# Editing a nanobody against a DUF1398 domain-containing protein

Target, a DUF1398 domain-containing protein: MDDHQQNIARQCLEGAERGSMSFPQIIGRLIEAGFESYSVDFRRATAVYYLPDGQGIELVCRASTVAVAPDFDVAAIRVAIGEAQALVPGYSYNGFCDKVRRAGCAGYMVSFPGRRAVYYGRTAETHVETFPPQA

Starting nanobody, numbered sequentially along the chain: EVQLVESGGGVVQPGGSLRLSCVASRIPVRNLWMAWYRQTPGNQRDWLATITTDGSTYYADSVKGRFTVSRDNAKNTVYLQMNSLRPEDTALYYCRDLFSTYWGQGTLVTVSS

The two are predicted to dock like this:
């Protein structure tokens, strides 16, 4: 993995946490750099960005005091995703992350070839969001 | 497979405007996140803009305020309106389904006096 790819991953994480990049902007930049997927682990506070050959860069995410709840509340997760997709007033990526932590989301992965995100709980329950979202 | 044909490229002077078209077949563009990229010789492709299925638009900082992506679902066409063009905008421009692995032929834009 070259320095440019590593810098793009860092810029995308920073852009998400500062609110300077939207999700479609982040995806566009990650695909430009050749990434196929990324995963966020809310208990470790890390994100890993993967190339197709299995190489990855692990980055430290914003620290949060919000614990991941033991039960997976899919309804609350869907509400948080909907707010992020609609960019409701007051939306931030960090706020979204704290909301899904409270709802029992232990992490998620985004797959570009799979056209989806998978949110998972401490119970191994899952919620799948496709791109584009289903109507 | 989806087939996309880019067109509308040409030679324009700095400060000029140009509108690129991307006509899709076999899959409605309303069902896709459609993106524009560009590539200069010897460089990686740069993401420029995305239009999502709900019509929301997103831009790279380098083109924000100068370029506009839009869609006509009846014509199954995505557009890139390029204003205030600069010599650095000279590139081969591509449209694609954002999540595709396919790159078309592109359409060449040359900005020079």
């Amino acid at each position: 993995m070259d320095d440019h790819q590593q810098n793009i991953a860092r810029q995308c994480l920073e852009g998400a946490e500062r609110g300077s990049m939207s999700f479609p902007q982040i995806i566009g930049r990650l695909i430009e750099a050749g990434f196929e997927s990324y995963s966020v682990d809310f208990r470790r506070a890390t994100a890993v960005y993967y190339l197709p050959d299995g190489q990855g860069i692990e980055l430290v995410c914003r620290a949060s005091t919000v614990a991941v709840a033991p039960d997976f509340d899919v309804a609350a997760i869907r509400v948080a995703i909907g707010e992020a997709q609609a960019l409701v007033p007051g939306y931030s990526y960090n706020g979204f992350c704290d909301k899904v932590r409270r709802a029992g989301c232990a992490g998620y992965m985004v797959s570009f070839p799979g056209r989806r995100a998978v949110y998972y709980g401490r119970t191994a329950e899952t919620h799948v969001e496709t791109f584009p979202p289903q109507a | 497979e989806v087939q996309l044909v880019e067109s509308g490229g040409g030679v324009v002077q700095p400060g000029g405007s140009l509108r690129l078209s991307c006509v899709a077949s076999r899959i409605p563009v309303r069902n896709l996140w459609m993106a524009w990229y560009r590539q200069t010789p010897g460089n990686q492709r740069d993401w420029l803009a995305t239009i999502t299925t709900d019509g929301s638009t997103y831009y790279a900082d380098s083109v924000k305020g100068r370029f506009t992506v839009s869609r006509d679902n009846a014509k199954n066409t995505v557009y890139l309106q390029m204003n205030s063009l600069r010599p650095e905008d000279t590139a081969l421009y591509y449209c694609r389904d954002l999540f595709s692995t396919y790159w078309g032929q592109g359409t060449l834009v040359t900005v020079s006096s």

All structures and effects on binding below were computed rather than measured, and are at best plausible estimates.

## Variant 1: L98->F

With L98->F in the binder's CDR3, computed binding went down sharply. The leucine had rested against I27 and I31 on a target helix, whereas the variant could not be placed on the target with confidence. Phenylalanine is also hydrophobic, so the chemistry offered no obvious explanation. The starting design remained the parent sequence.

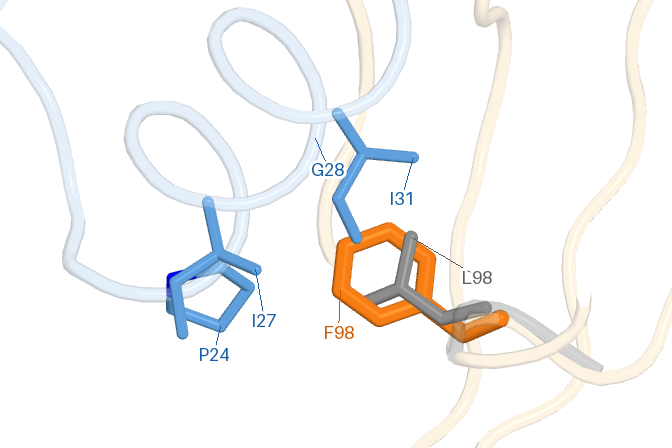
L98->F beside target P24, I27, G28 and I31, with the old side chain in gray, the new one in orange and target residues in blue. These views use one predicted model apiece and draw its polar contacts as dashes; some don't hold up in repeat predictions, and the text doesn't count them.

## Variant 2: T52->L

T52->L, in CDR2, came out ahead in the prediction and entered the parent sequence. Both side chains lay against target P24, although binder W33 lost its own contact with that proline after the edit. A proline ring presents a nonpolar surface, which leucine probably covered better than the short, partly polar threonine.

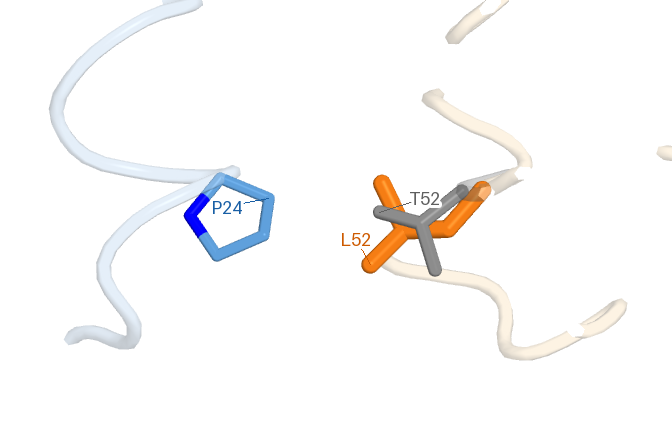
T52->L next to target P24.

## Variant 3: L52->H

Changing the same position again, L52->H fell far behind the parent sequence in the prediction. Leucine's contact with target P24 gave way to a complex with no reliable arrangement. The flat, polar histidine ring may have been a poor substitute for a hydrocarbon side chain at this spot, and leucine stayed.

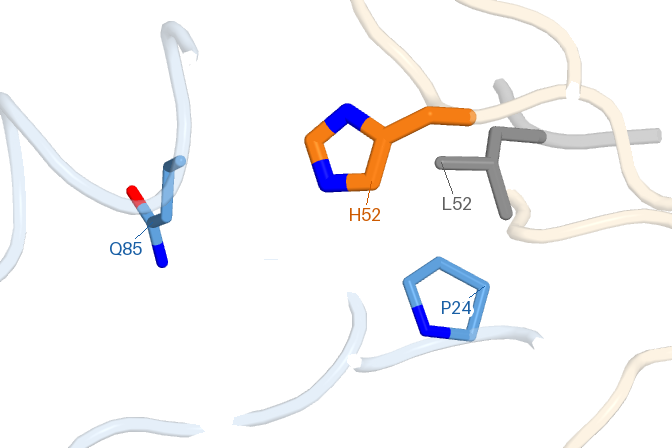
L52->H with target P24 and Q85.

## Variant 4: F99->I

Computed binding dropped steeply with F99->I in CDR3. The phenylalanine had sat among target I27, F112, R115 and F131, bringing together a helix, a loop and strand residues. With isoleucine, the binder's position became uncertain. Hydrophobicity alone seemed insufficient here, perhaps because a smaller side chain could not reproduce the ring's packing against its aromatic neighbors.

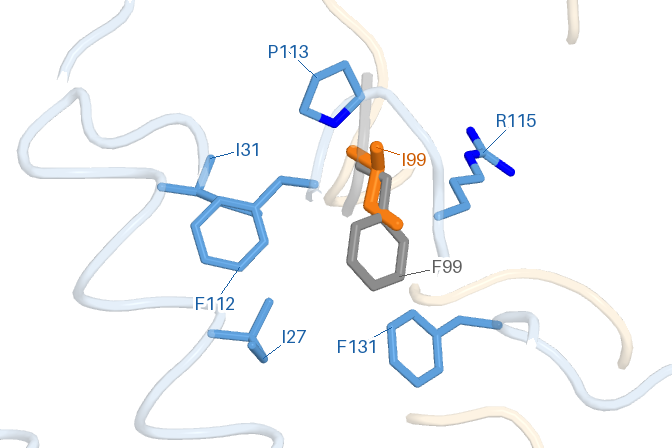
F99->I among target I27, I31, F112, P113, R115 and F131.

## Variant 5: N31->R

The CDR1 edit N31->R came out far behind in the prediction. Asparagine had only grazed target P132, and arginine did no more. The edit added length and positive charge without finding a partner, but the contacts did not account for so large a loss.

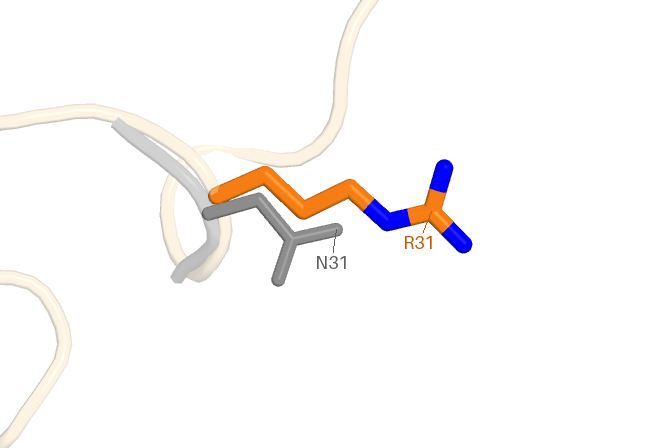
N31->R, with no target residue near enough to be drawn.

## Variant 6: R30->S

One position earlier in CDR1, R30->S raised computed binding and was carried forward alongside L52. Neither arginine nor serine made lasting contact with the target. Any benefit was presumably indirect, perhaps through the loop's shape or the removal of a positive charge.

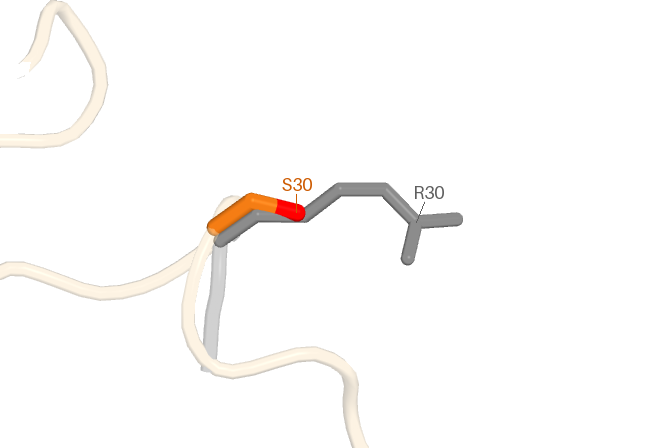
R30->S, with no target residue within drawing distance.

## Variant 7: L52->K

L52->K lowered computed binding relative to the new parent sequence. Lysine still lay against target P24, and binder T50 gained a contact there too, but binder W47 lost target R29 and binder Y58 lost target Q25. Lysine's hydrocarbon stem could cover some of the proline, while its charged tip probably suited that nonpolar surface less well than leucine did.

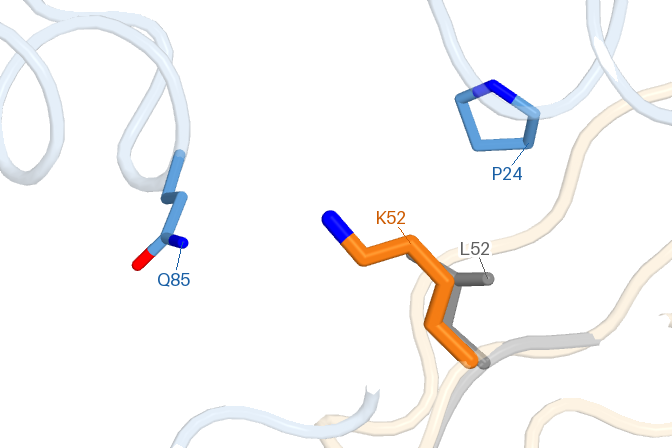
L52->K with target P24 and Q85.

## Variant 8: T53->S

Although it removed only a methyl group from CDR2, T53->S finished far behind in the prediction. Serine kept threonine's contact with target P132, but other parts of the interface shifted.

Binder W47 lost both its contact with target R29 and its backbone hydrogen bond to target E32, and binder D46 no longer sat near the like charge of E32. Binder T50 and Y58 picked up target P24 and L87, respectively. Threonine's exact shape may have helped set how the binder sat on the target.

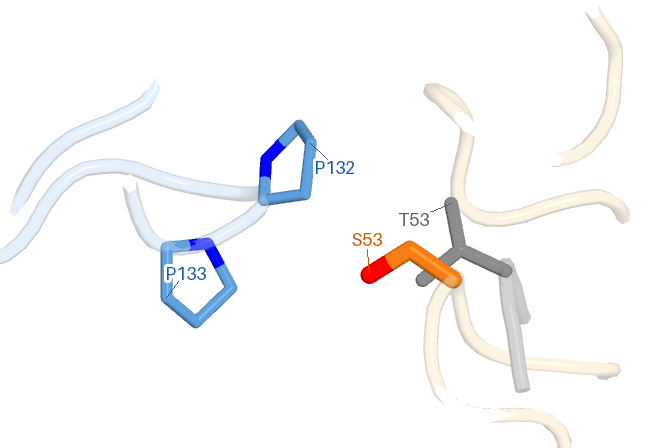
T53->S beside target P132 and P133.

## Variant 9: Y59->I

Y59->I, also in CDR2, sent computed binding down a long way. Y59 had formed a backbone hydrogen bond with target Q25, whereas isoleucine only brushed that residue. The contacts of binder W47 with target R29 and binder Y58 with target Q25 also disappeared. Because the lost bond involved the backbone, tyrosine's role may have been to hold this stretch of chain in position.

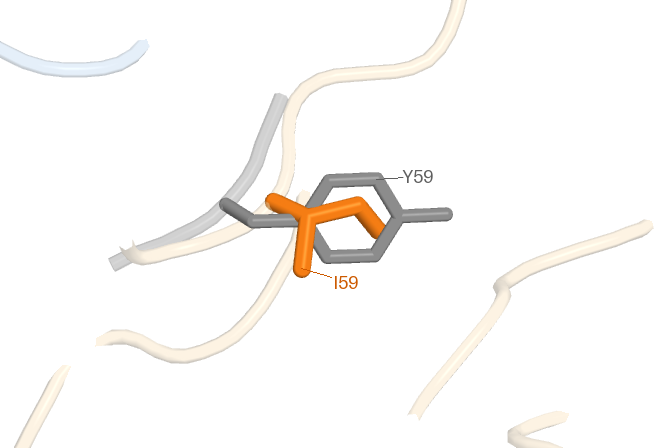
Y59->I, with no target residue close enough to appear.

## Variant 10: L52->I

L52->I left computed binding essentially unchanged, so the parent sequence kept its leucine. Isoleucine took over the contact with target P24, and binder W33 regained its contact with the same proline. Taken with threonine, histidine and lysine, this suggested that position 52 favored a medium-sized aliphatic side chain, with little regard for where it branched.

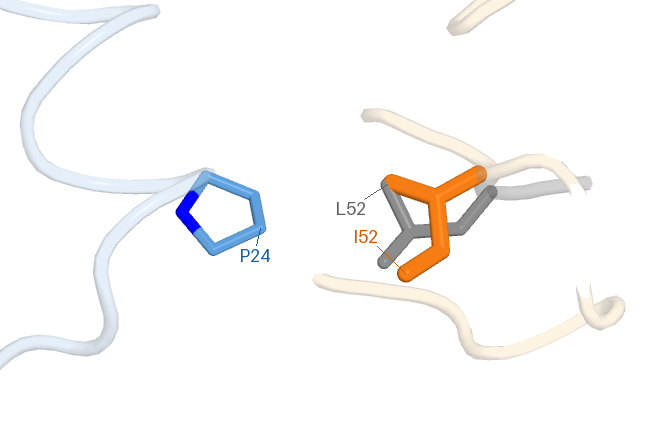
L52->I against target P24.

## Variant 11: S100->E

The prediction put S100->E, in CDR3, behind the parent sequence. Serine had made only glancing contact with target R115, and glutamate formed a salt bridge with it. However, binder Y37 lost its hydrogen bond to the backbone of target G28, and the W47 and Y58 contacts with target R29 and Q25 were lost as well.

Binder D97 already paired with R115, so a second acid may have added little while still carrying the cost of shedding water. An attractive new pair did not guarantee a better interface overall.

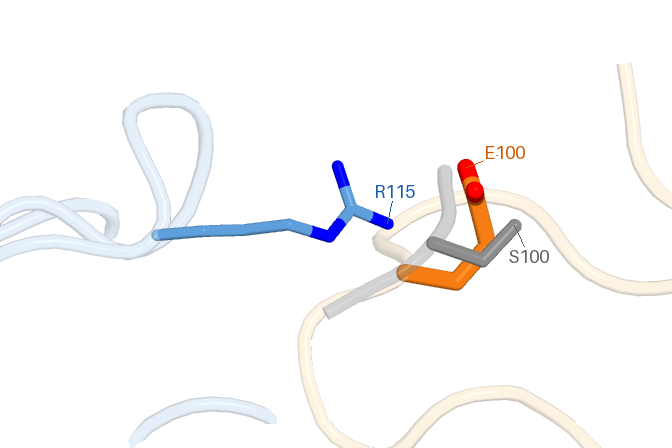
S100->E next to target R115.

## Variant 12: T53->I

With T53->I, computed binding went down heavily. Isoleucine lay against target P132 just as threonine had, so the contacts left the loss unexplained. Serine had kept the hydroxyl and isoleucine the branching, yet both fared badly. Position 53 may have needed threonine's combination of the two, or simply its size.

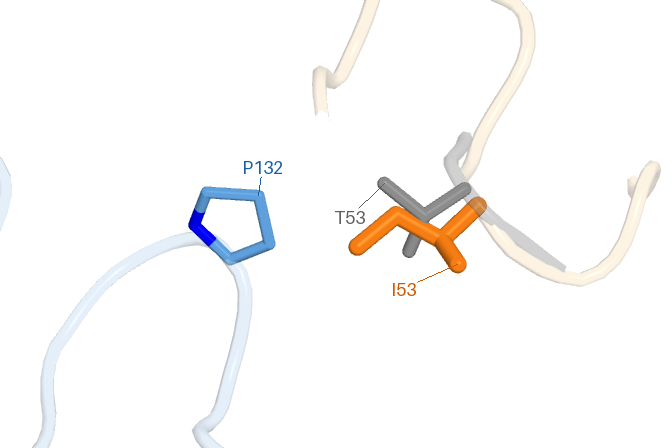
T53->I beside target P132.

## Variant 13: F99->L

F99->L trailed the parent sequence by a wide margin in the prediction. In place of phenylalanine's packing against target I27, F112, R115 and F131, there was no dependable model of the complex. Leucine branches at the same carbon as phenylalanine but did no better than isoleucine, which pointed to the ring's size or aromatic character as the missing feature.

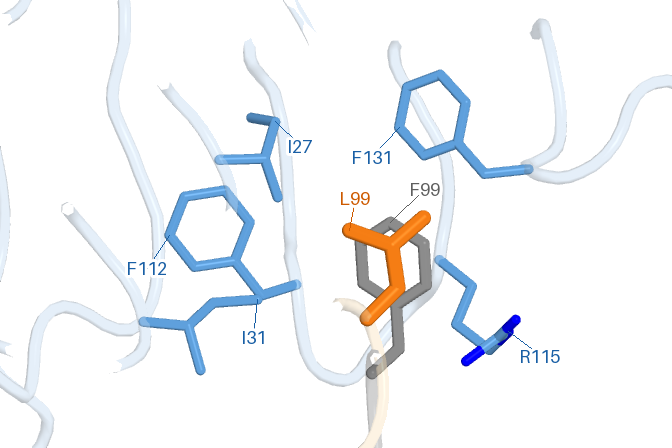
F99->L among target I27, I31, F112, R115 and F131.

## Variant 14: F99->I

Tried again, now in a parent sequence carrying S30, F99->I once more brought computed binding far down. The ring's contacts with target I27, F112, R115 and F131 were again replaced by an uncertain placement. The apparent need for phenylalanine thus held with either residue at binder position 30.

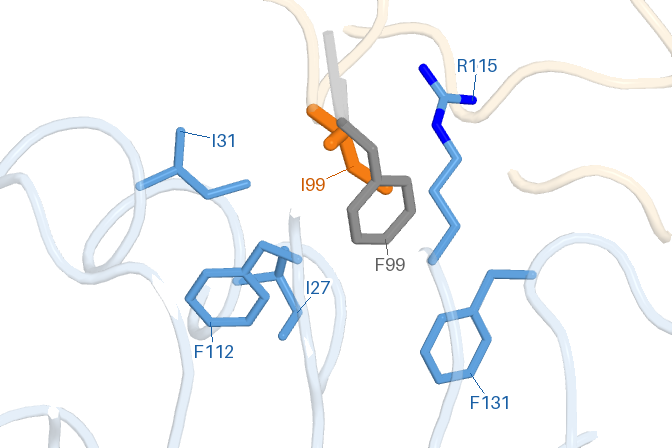
F99->I with target I27, I31, F112, R115 and F131 around it.

## Variant 15: L98->F

L98->F came out ahead in the prediction this time and joined the parent sequence. Phenylalanine kept leucine's contacts with target I27 and I31 and extended them to P24 and G28. Glycine has no side chain, so G28 probably left a flat patch of helix that a ring could cover. The gain came even though binder W33, W47 and Y58 lost contacts with target F23, R29 and Q25, respectively.

The same edit had fared very badly in the starting design, which lacked L52 and S30. Either or both might have made the difference, or the predictions themselves might have varied. The W47 and Y58 losses had also accompanied several poorer variants, so they were unlikely to explain those outcomes alone.

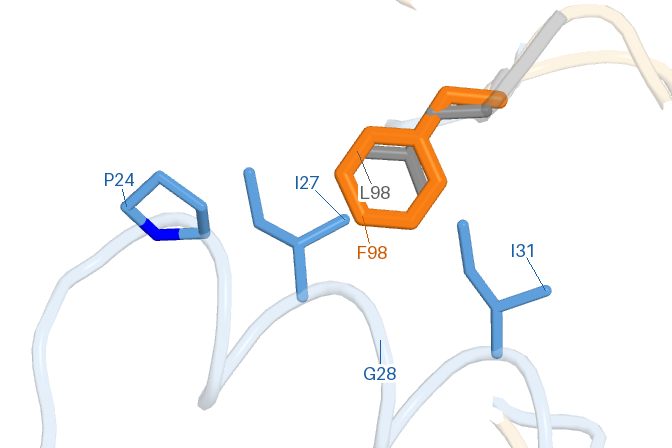
L98->F against target P24, I27, G28 and I31.

## Variant 16: L32->S

Computed binding went down with L32->S in CDR1. Leucine had no persistent target contact, and serine gained only a faint one with target P132. Further away, binder Y37 lost its hydrogen bond to the backbone of target G28 and its packing against target E32. The leucine may have supported the binder's own loop structure, with indirect consequences for the interface.

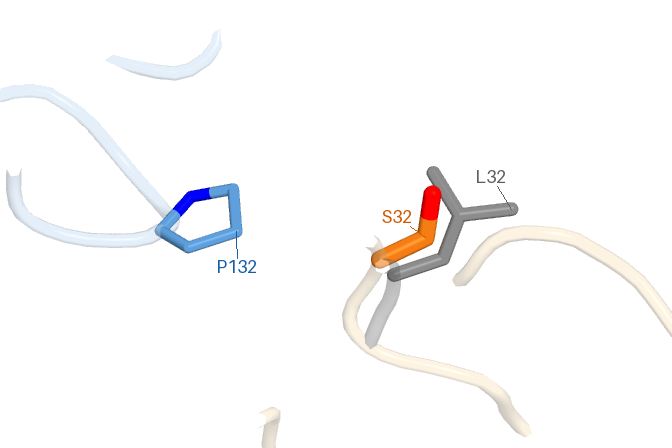
L32->S near target P132.

## Variant 17: F98->R

F98->R landed far behind the parent sequence in the prediction. Phenylalanine had covered target P24, I27, G28 and I31, while the arginine variant found no convincing position on the target. That patch offered no acidic side chain, so burying a positive charge there was probably costly.

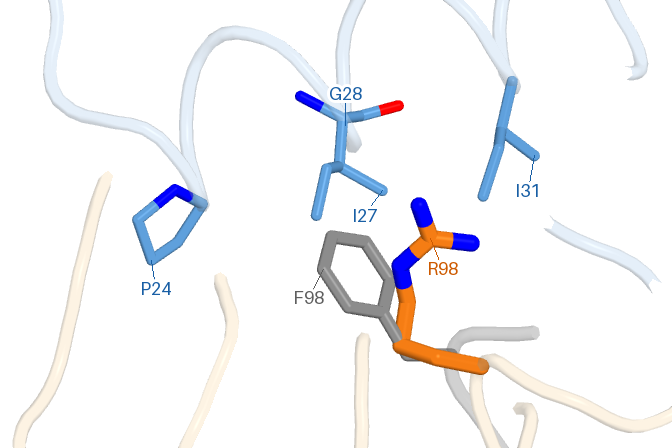
F98->R laid onto the parent's pose, with target P24, I27, G28 and I31.

## Variant 18: T101->S

T101->S, in CDR3, came out about level in the prediction and was not carried forward. Neither side chain held a contact with the target. Binder Y37 lost its hydrogen bond to the backbone of target G28, which suggested that this bond alone was not decisive.

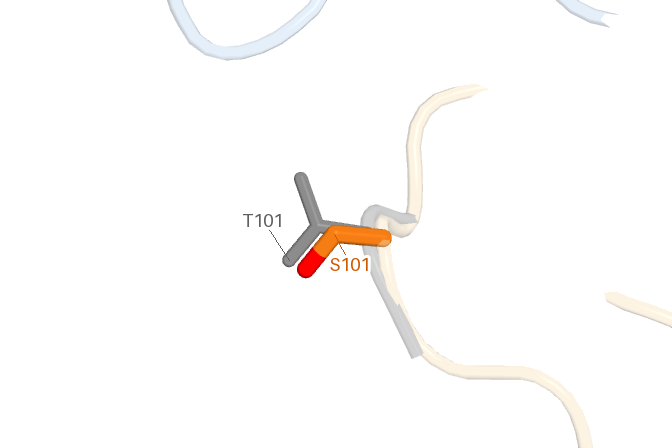
T101->S, with no target residue near enough to be shown.

## The final design

The best design carried R30->S + T52->L + L98->F. It came out far ahead of the starting nanobody in the prediction, and its interface was modelled with confidence.

Final sequence: EVQLVESGGGVVQPGGSLRLSCVASRIPVSNLWMAWYRQTPGNQRDWLATILTDGSTYYADSVKGRFTVSRDNAKNTVYLQMNSLRPEDTALYYCRDFFSTYWGQGTLVTVSS

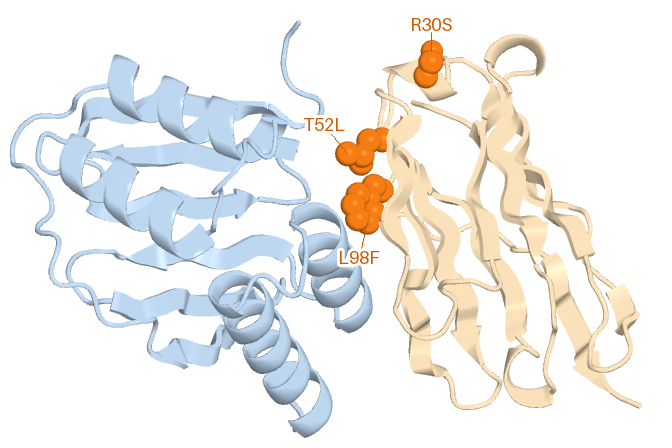
The whole final complex, with the target in pale blue, the binder in pale orange and the side chains that differ from the start as orange spheres.

## What the predictions favored against this target

The predictions favored hydrophobic cover for the target helix running through P24, I27, G28 and I31. Binder position 52 did best with leucine or isoleucine against P24. Position 98 did best with phenylalanine across the helix, though only once L52 and S30 were present. At position 99, phenylalanine linked target I27 to F112, R115 and F131, and neither aliphatic replacement could stand in for it.

Around this core, the predictions favored threonine at binder position 53 against target P132, and tyrosine at 59 with its backbone hydrogen bond to target Q25. Binder Y37 and W47 lay along the helix, W33 met target F131 and P132, Y58 met target S22 and P24, and D97 paired with target R115. These five residues were never edited, so their individual importance remained untested.

The predictions disfavored histidine or lysine at binder position 52, arginine at 98 or 31, and a second acid for target R115 at position 100. Residues without steady target contact also mattered: serine was preferred to arginine at binder position 30, and leucine to serine at 32.